Nanobody replacements against a Roseburia nucleotide pyrophosphohydrolase

An isoleucine on the face of a helix marks this site on the target, a nucleotide pyrophosphohydrolase from Roseburia. Lysines lie a turn before it, while a leucine, a valine and then a glutamate follow along the same face, forming a nonpolar strip with oppositely charged ends. All structures and binding outcomes here are computer predictions, not measurements.

Target sequence: MQGKWVNLYNILKNIEEDFLDYQNRKNLLPIREQLNNIQEFAVWFLQKNPLGMDKEAFIQTKKEIIAILQDIVSAIEENDYVLMHDAITYGVMEYLKACNPELVEAE

Starting nanobody: EVQVVESGGGLVQPGGSLRLSCAASGFTSSFGKRPVAWYRQAPGNQHERVAIIYVLDITEYRDSVKGRFTISRDNAKNTGYLQMNSLKSEDTAVYYCATKRRYSSGDFDDFDYWGQGTQVTVSS

The predicted pose of the binder on its target:
Amino acid sequence: MQGKWVNLYNILKNIEEDFLDYQNRKNLLPIREQLNNIQEFAVWFLQKNPLGMDKEAFIQTKKEIIAILQDIVSAIEENDYVLMHDAITYGVMEYLKACNPELVEAE
Amino acid sequence: EVQVVESGGGLVQPGGSLRLSCAASGFTSSFGKRPVAWYRQAPGNQHERVAIIYVLDITEYRDSVKGRFTISRDNAKNTGYLQMNSLKSEDTAVYYCATKRRYSSGDFDDFDYWGQGTQVTVSS
């Protein structure tokens, strides 16, 4: 499972790097292709509580994760690439790094 | 303006199945982002959440129904579903569909729209 999340992180990192290119940053198709993998990560995180959070902290984290997913879907519907970049970089990827400390070393 | 209507309740023997529907009207194409929940209330009890489906079809279930009930939805039809299998007498209740008017990053437990309920009775 953790190798799967490292792979997802690297895919999203490559997509994030393409956001720096003005001609590519409006293309949300690469993120749309990853929605199933992002959903699987969210489900795994919420089922396993891999960071060992207590009940109150985990409830707040669930709200944050669901909000990140809502932002991703909204960004796709509105073609809002700034919102998408924020949701991926500061949302999904932060949770992936938290669950896989080796990703910090690879940066 | 926005209405939700439950259907599919009825009388069934223990071990039987029912499929509840939650037809929503007045929503735009954004039905798939808002949470849809099923609640139930037996006489003399407080209502309790049975299942909820969030964005990207992330689901949660009450422990007593896990493995027996499946929540789903069809966003093109603005309809939610609760498939109830292996029904037990303790599942007897009025079942309510609930949803929110808008998406927000706020509290997902505060629902704006509720149906009138559909009776499910599990009896020999």
């Amino acid at each position: 499972m953790q190798g799967k999340w490292v792979n997802l992180y690297n895919i999203l990192k490559n997509i994030e790097e393409d956001f720096l290119d003005y001609q590519n940053r409006k293309n949300l198709l690469p993120i749309r292709e990853q929605l199933n993998n992002i959903q699987e990560f969210a489900v795994w995180f919420l089922q396993k509580n891999p960071l060992g959070m207590d009940k109150e902290a985990f409830i707040q984290t669930k709200k944050e994760i669901i909000a990140i997913l809502q932002d991703i879907v909204s960004a796709i519907e509105e073609n809002d690439y700034v919102l998408m970049h924020d949701a991926i970089t500061y949302g999904v990827m932060e949770y992936l790094k938290a669950c896989n400390p080796e990703l910090v070393e690879a940066e | 303006e926005v209405q939700v209507v439950e259907s599919g309740g009825g009388l069934v023997q223990p071990g039987g199945s029912l499929r509840l529907s939650c037809a929503a009207s007045g929503f735009t194409s954004s039905f798939g982002k808002r949470p849809v929940a099923w609640y139930r209330q037996a006489p003399g009890n407080q209502h309790e959440r049975v299942a909820i489906i969030y964005v990207l079809d992330i689901t949660e279930y009450r422990d007593s129904v896990k493995g027996r009930f499946t929540i789903s939805r069809d966003n093109a039809k603005n309809t939610g579903y609760l498939q109830m299998n292996s029904l037990k007498s303790e599942d007897t209740a009025v079942y309510y569909c609930a949803t929110k008017r808008r998406y927000s990053s706020g509290d997902f437990d505060d629902f704006d729209y509720w149906g009138q309920g559909t009776q499910v009775t599990v009896s020999s």

Numbering runs sequentially along each chain and follows no antibody scheme. At the start, the binder's CDR2 loop lays Tyr54, Val55, Leu56 and Ile58 along the strip formed by target Ile66, Leu69 and Val73, and CDR3 adds Phe108. At the ends, binder Glu60 pairs with target Lys62, and Lys33 in CDR1 pairs with target Glu77. Each step modifies the baseline, meaning the best design so far, and is compared with it. Replacements come in pairs, so any explanation involving just one is an inference.

Step 1 is Y54F/F108Y. Both original rings rest on target Ile66, and Phe108 also meets target Gln70. The variant is predicted to bind worse. It has no reliable placement on the target, so the cost could lie in removing a hydroxyl from one ring or in adding one to the other beside a nonpolar surface.

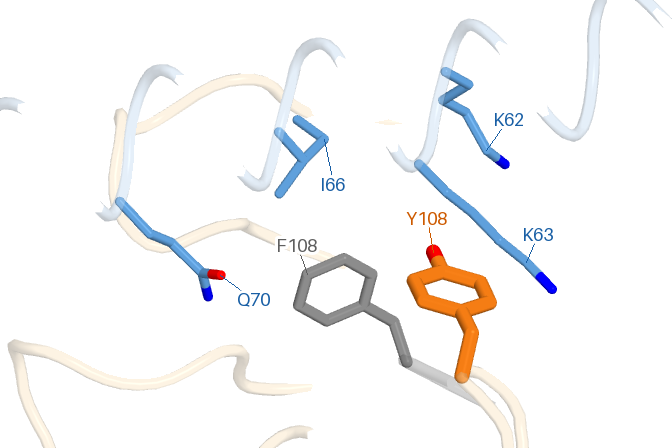
F108Y beside target Lys62, Lys63, Ile66 and Gln70, with the old side chain gray, the new one orange and target residues blue. Each close-up shows one of several predicted models, with close polar atoms joined by dashes; some don't hold up in repeat predictions, and the text doesn't count them.

Step 2, E60Q/F108W, replaces the glutamate paired with target Lys62 and enlarges the ring lying on target Ile66 and Gln70. This is computed to be unfavorable, and no dependable complex emerges. Glutamine cannot keep the salt bridge, and tryptophan may be too bulky.

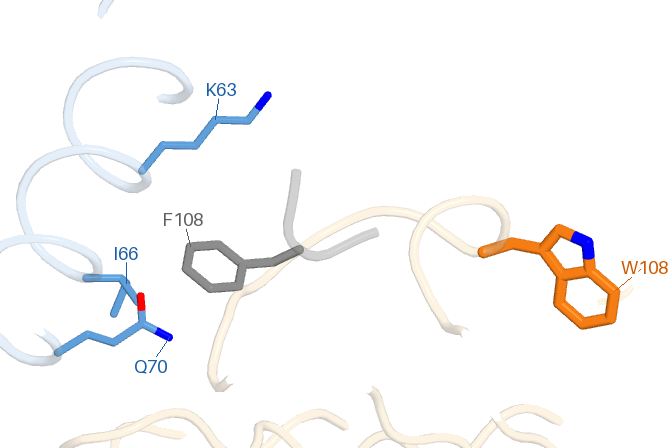
F108W near target Lys63, Ile66 and Gln70.

In step 3, V55E/E60R changes the valine that touches target Leu69, Gln70 and Val73, along with the partner of target Lys62. Predicted binding is worse. The new contacts are uncertain, but a carboxylate on the nonpolar strip and an arginine facing a lysine are both plausible penalties.

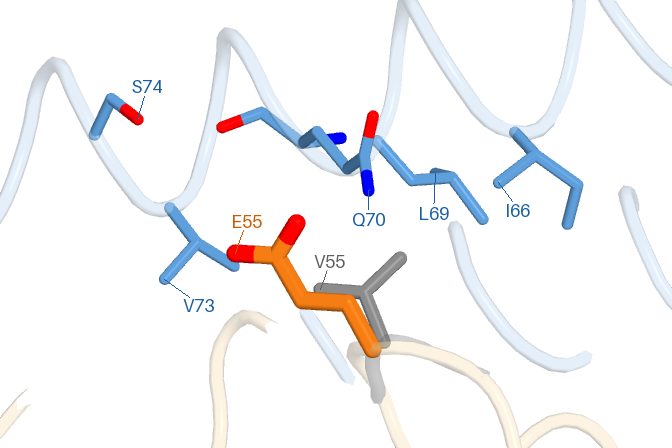
V55E among target Ile66, Leu69, Gln70 and Val73.

Step 4, K33G/F108P, removes the lysine that lies on target Val73 and pairs with Glu77, as well as the ring on target Ile66 and Gln70. The result is predicted to bind better and becomes the baseline. Gly33 only grazes the target, while Pro108 sits against target Lys63 and Ile66. Elsewhere, binder Ile58 reaches target Val43, binder Asp107 gains close contact and a salt bridge with target Lys63, and binder Glu60 stops pressing against target Lys62. A compact, rigid proline may shape CDR3 to fit the helix, though glycine's flexibility could also help the binder settle.

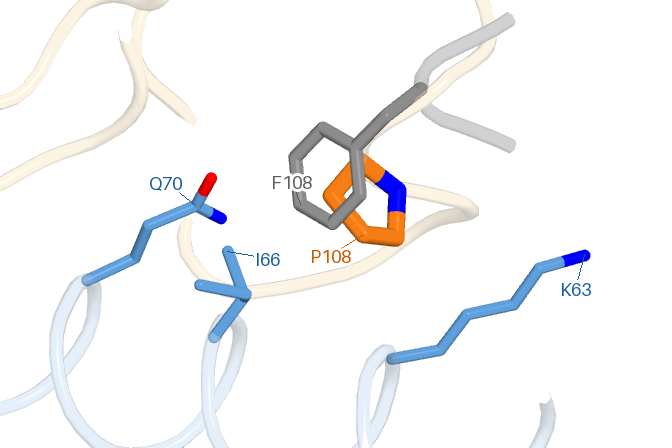
F108P with target Lys63, Ile66 and Gln70.

Step 5 makes F31Y/Y103L, in CDR1 and CDR3 respectively, where neither old residue has a consistent target contact. The pair is computed to be favorable and is carried forward. Tyr31 now lies against target Leu35 and Ile76, while Leu103 touches target Val73 and forms a backbone hydrogen bond with Gln70. Binder Asp107 loosens against target Lys63 but keeps its charge pairing, and binder Asp109 loses a salt bridge to target Lys62. Covering more nonpolar surface probably outweighs these losses.

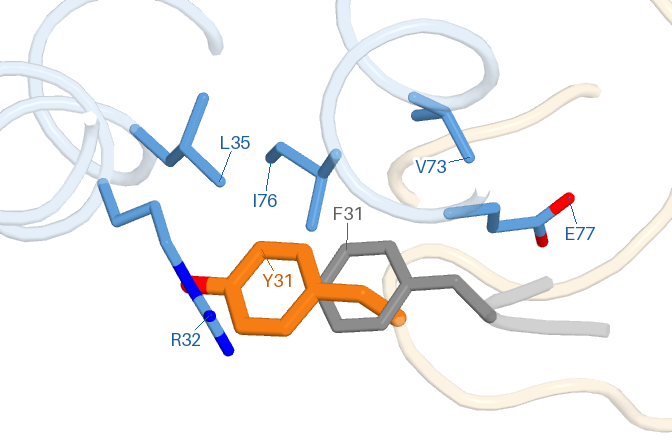
F31Y near target Arg32, Leu35, Ile76 and Glu77.

Step 6, Y54F/D107S, alters the tyrosine on target Ile66 and the aspartate paired with target Lys63. This design is predicted to bind far worse, with no trustworthy bound arrangement. Serine gives up the charge pairing. Y54F has now appeared in two losing pairs, which hints at a role for the hydroxyl without isolating it.

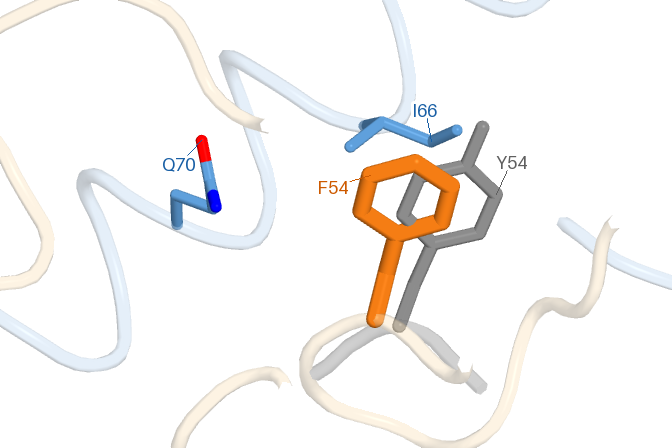
Y54F beside target Ile66 and Gln70.

Step 7 is Y31S/L103F. Tyr31 covers target Leu35 and Ile76, and Leu103 contacts target Gln70 and Val73. The change is computed to be strongly unfavorable. Although the new geometry is unresolved, serine likely leaves nonpolar surface uncovered, and a flat ring may not fit where leucine does.

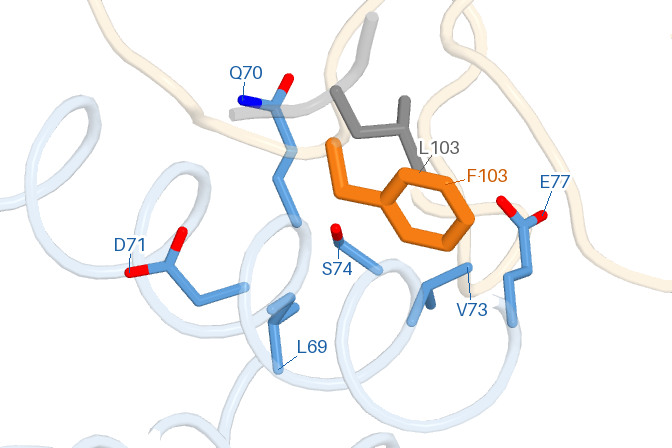
L103F among target Gln70, Asp71, Val73 and Ser74.

With L56Q/P108E, step 8 replaces the leucine against target Gln39, Leu69 and Val73 and the proline against target Lys63 and Ile66. Much worse binding is predicted, and the binder cannot be placed with confidence. Both replacements bring polar groups to the nonpolar strip, which may cost more than any attraction between glutamate and the target's lysines repays.

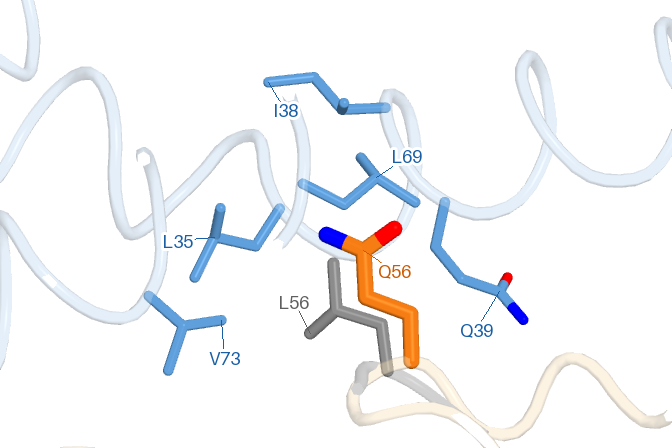
L56Q with target Leu35, Gln39, Leu69 and Val73.

Step 9, R34P/D107E, involves a CDR1 arginine with no lasting target contact and the aspartate bridging to target Lys63. It is computed to be highly unfavorable. No reliable contacts are available to explain this. Proline might distort CDR1, or the longer glutamate might misplace an otherwise suitable charge.

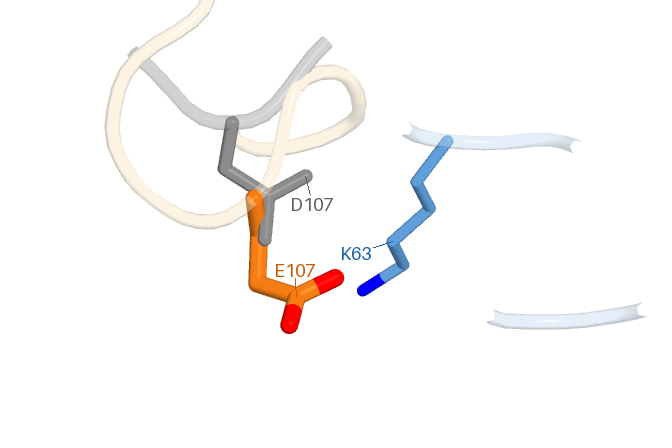
D107E next to target Lys63.

Step 10, L103Y/P108F, restores the starting aromatics in place of the leucine at target Gln70 and Val73 and the proline at target Lys63 and Ile66. The variant is predicted to bind far worse and finds no clear position. This suggests that at least one of the smaller CDR3 residues contributes to the earlier gains.

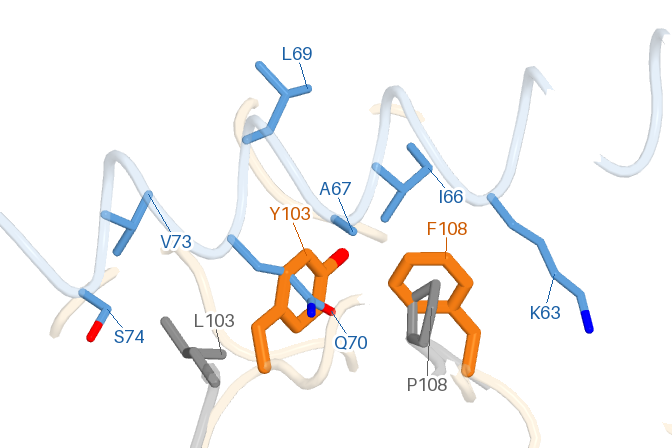
L103Y and P108F along target Lys63, Ile66, Gln70 and Val73.

In step 11, I58M/P108S changes the isoleucine touching target Val43, Ile66 and Leu69, together with the proline on target Lys63 and Ile66. The computed effect is very unfavorable, leaving the contacts undefined. Both new residues are more flexible than the old ones, so the binder may lose a preformed fit.

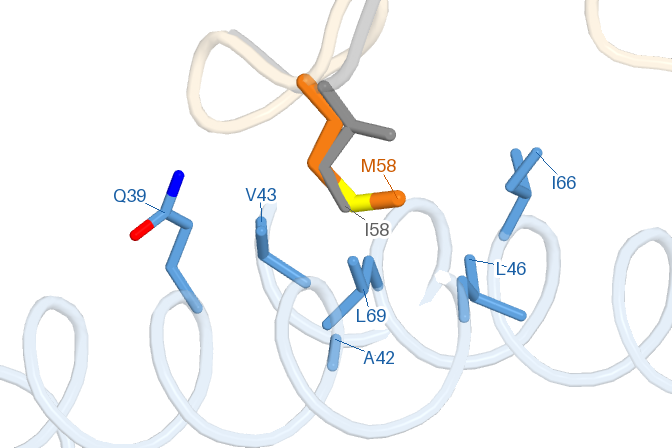
I58M among target Val43, Leu46, Ile66 and Leu69.

Step 12 is S104Y/P108K. Ser104 only brushes target Asp71 and Ser74, whereas Pro108 rests on target Lys63 and Ile66. Binding is predicted to be much worse, without a credible bound structure. Lysine would bring positive charge close to target Lys62 and Lys63, and tyrosine may crowd the helix.

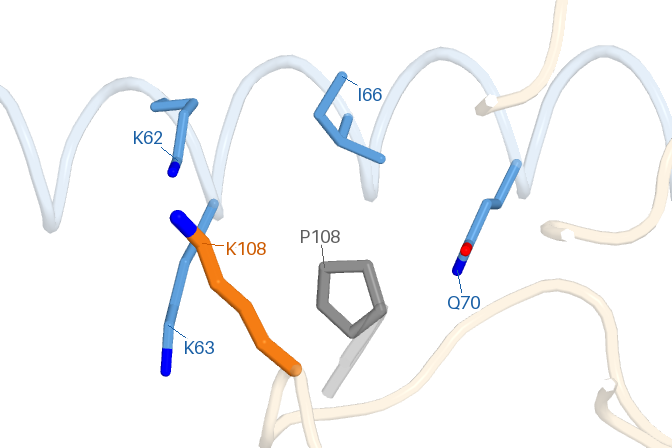
P108K near target Lys62, Lys63, Ile66 and Gln70.

Step 13, Y54M/P108V, puts nonpolar side chains at two positions that touch target Ile66, the proline also meeting Lys63. The pair is computed to be strongly unfavorable, and its placement is uncertain. Nonpolar character alone seems insufficient here, so the tyrosine's shape or the proline's backbone constraint may matter.

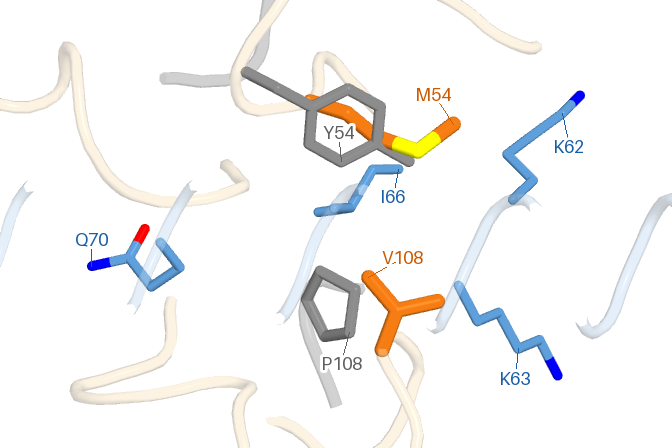
Y54M and P108V around target Lys62, Lys63, Ile66 and Gln70.

Step 14, Y31F/P108Y, takes the hydroxyl off the ring on target Leu35 and Ile76 and replaces the proline beside target Lys63 and Ile66. The design is predicted to bind far worse. No firm contacts can be assigned, but a large ring at 108 could disturb CDR3, and a cost at 31 cannot be excluded.

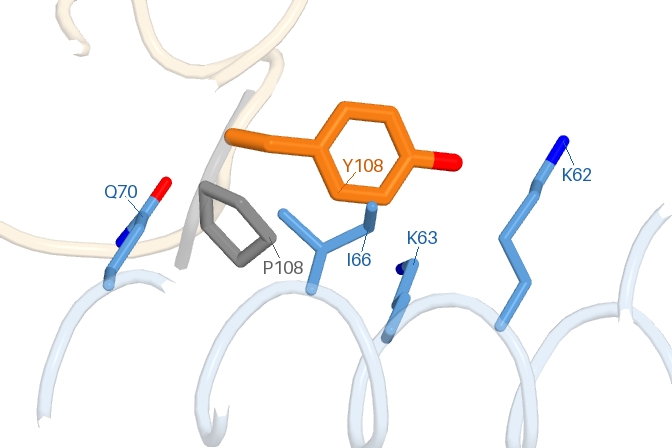
P108Y with target Lys62, Lys63, Ile66 and Gln70.

Step 15 stays within CDR1 with Y31T/P35Q. The tyrosine lies on target Leu35 and Ile76, and the proline makes glancing contact with target Gln70. This is computed to be very unfavorable and yields no convincing complex. Threonine may offer too little nonpolar surface, and Pro35 may support the loop's shape.

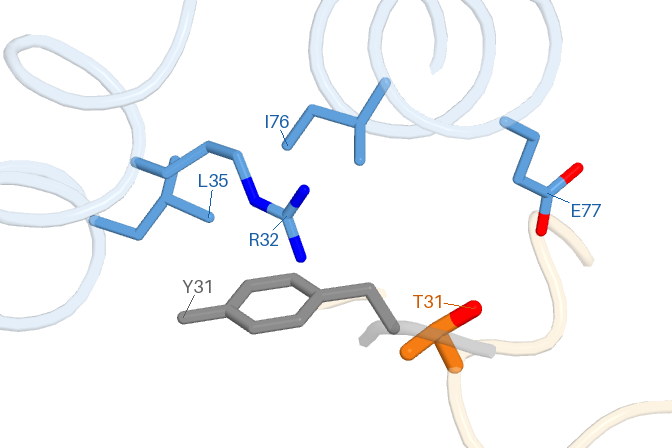
Y31T beside target Arg32, Leu35, Ile76 and Glu77.

Step 16, Y31I/S105W, replaces the same tyrosine on target Leu35 and Ile76, plus a CDR3 serine with no regular target contact. The variant is predicted to bind better and becomes the baseline. Ile31 lies against target Arg32 and Glu77, with a backbone hydrogen bond to the latter. Trp105 reaches target Leu83 and makes a backbone hydrogen bond with Asp71. Binder Leu56 also gains target Leu35, binder Leu103 settles against target Gln70, and binder Asp109 pairs with target Lys63. The wider footprint probably explains the gain, though neither replacement can be credited alone.

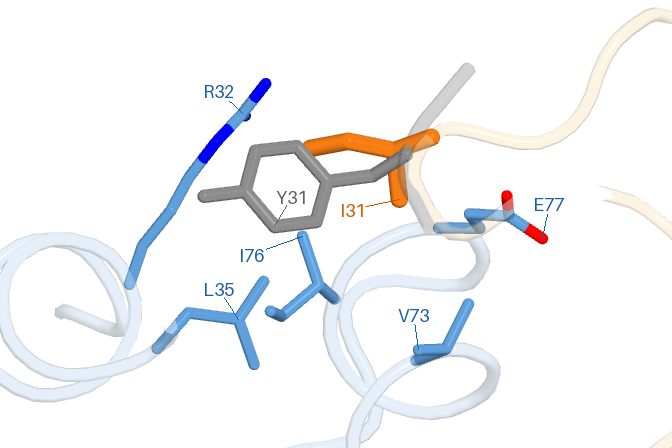
Y31I beside target Arg32, Leu35, Ile76 and Glu77.

Step 17, I31F/P108F, returns phenylalanine to the position touching target Arg32 and Glu77 and to the one touching target Lys63 and Ile66. Far worse binding is predicted, with no dependable placement, and the baseline stands. Either ring may be too large for the fit the loops now have.

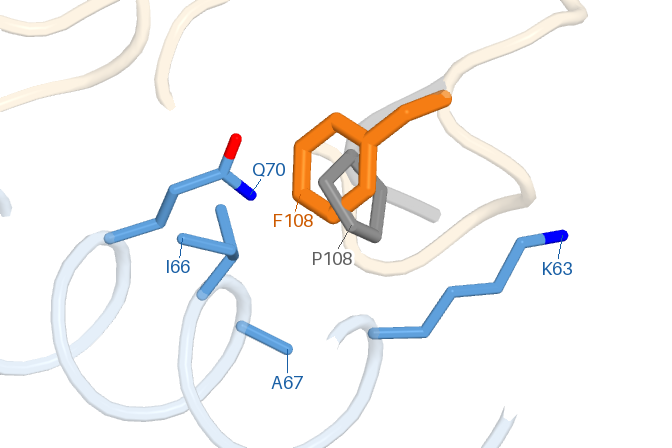
P108F near target Lys63, Ile66, Ala67 and Gln70.

The best design comes from step 16 and carries F31I/K33G/Y103L/S105W/F108P. It is predicted to bind far better than the start, although confidence in its modelled interface is only moderate.

Final nanobody: EVQVVESGGGLVQPGGSLRLSCAASGFTSSIGGRPVAWYRQAPGNQHERVAIIYVLDITEYRDSVKGRFTISRDNAKNTGYLQMNSLKSEDTAVYYCATKRRLSWGDPDDFDYWGQGTQVTVSS

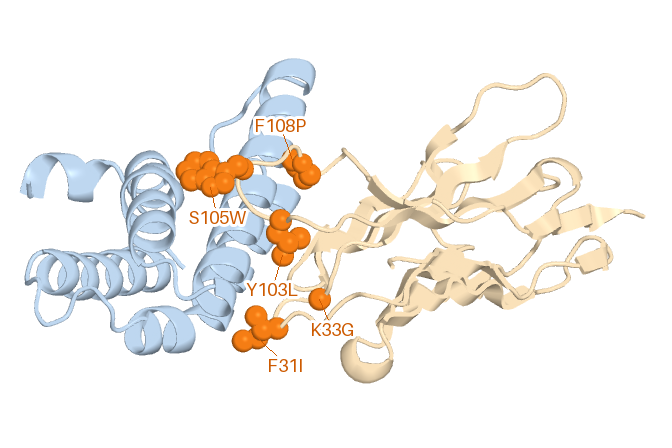
The final complex, with the target pale blue, the binder pale orange and side chains that differ from the start shown as orange spheres.

The predictions favor a binder that covers the target's nonpolar strip with closely fitting side chains. In CDR2, Tyr54 and Ile58 lie on target Ile66, Val55 and Leu56 lie on target Leu69, and the loop extends to target Leu35, Gln39, Val43 and Val73. The target's lysines are best met by acids, with binder Glu60 facing Lys62 and binder Asp107 and Asp109 facing Lys63. Target Glu77 does not appear to need a positive partner, since binder Ser30 and Ile31 hydrogen bond to it once position 33 is glycine.

Around that core, the predictions favor proline at binder position 108, leucine at 103 against target Val73, tryptophan at 105 reaching target Leu83, and isoleucine at 31, where tyrosine also features in a gain. They disfavor designs that put polar or charged side chains on the strip, remove or alter the acids at 60 and 107, place aromatic rings at 103 or 108, or use a small polar residue at 31. Every pair that replaces Pro108 is predicted to bind far worse, making it the most consistent preference, though it is never tested alone.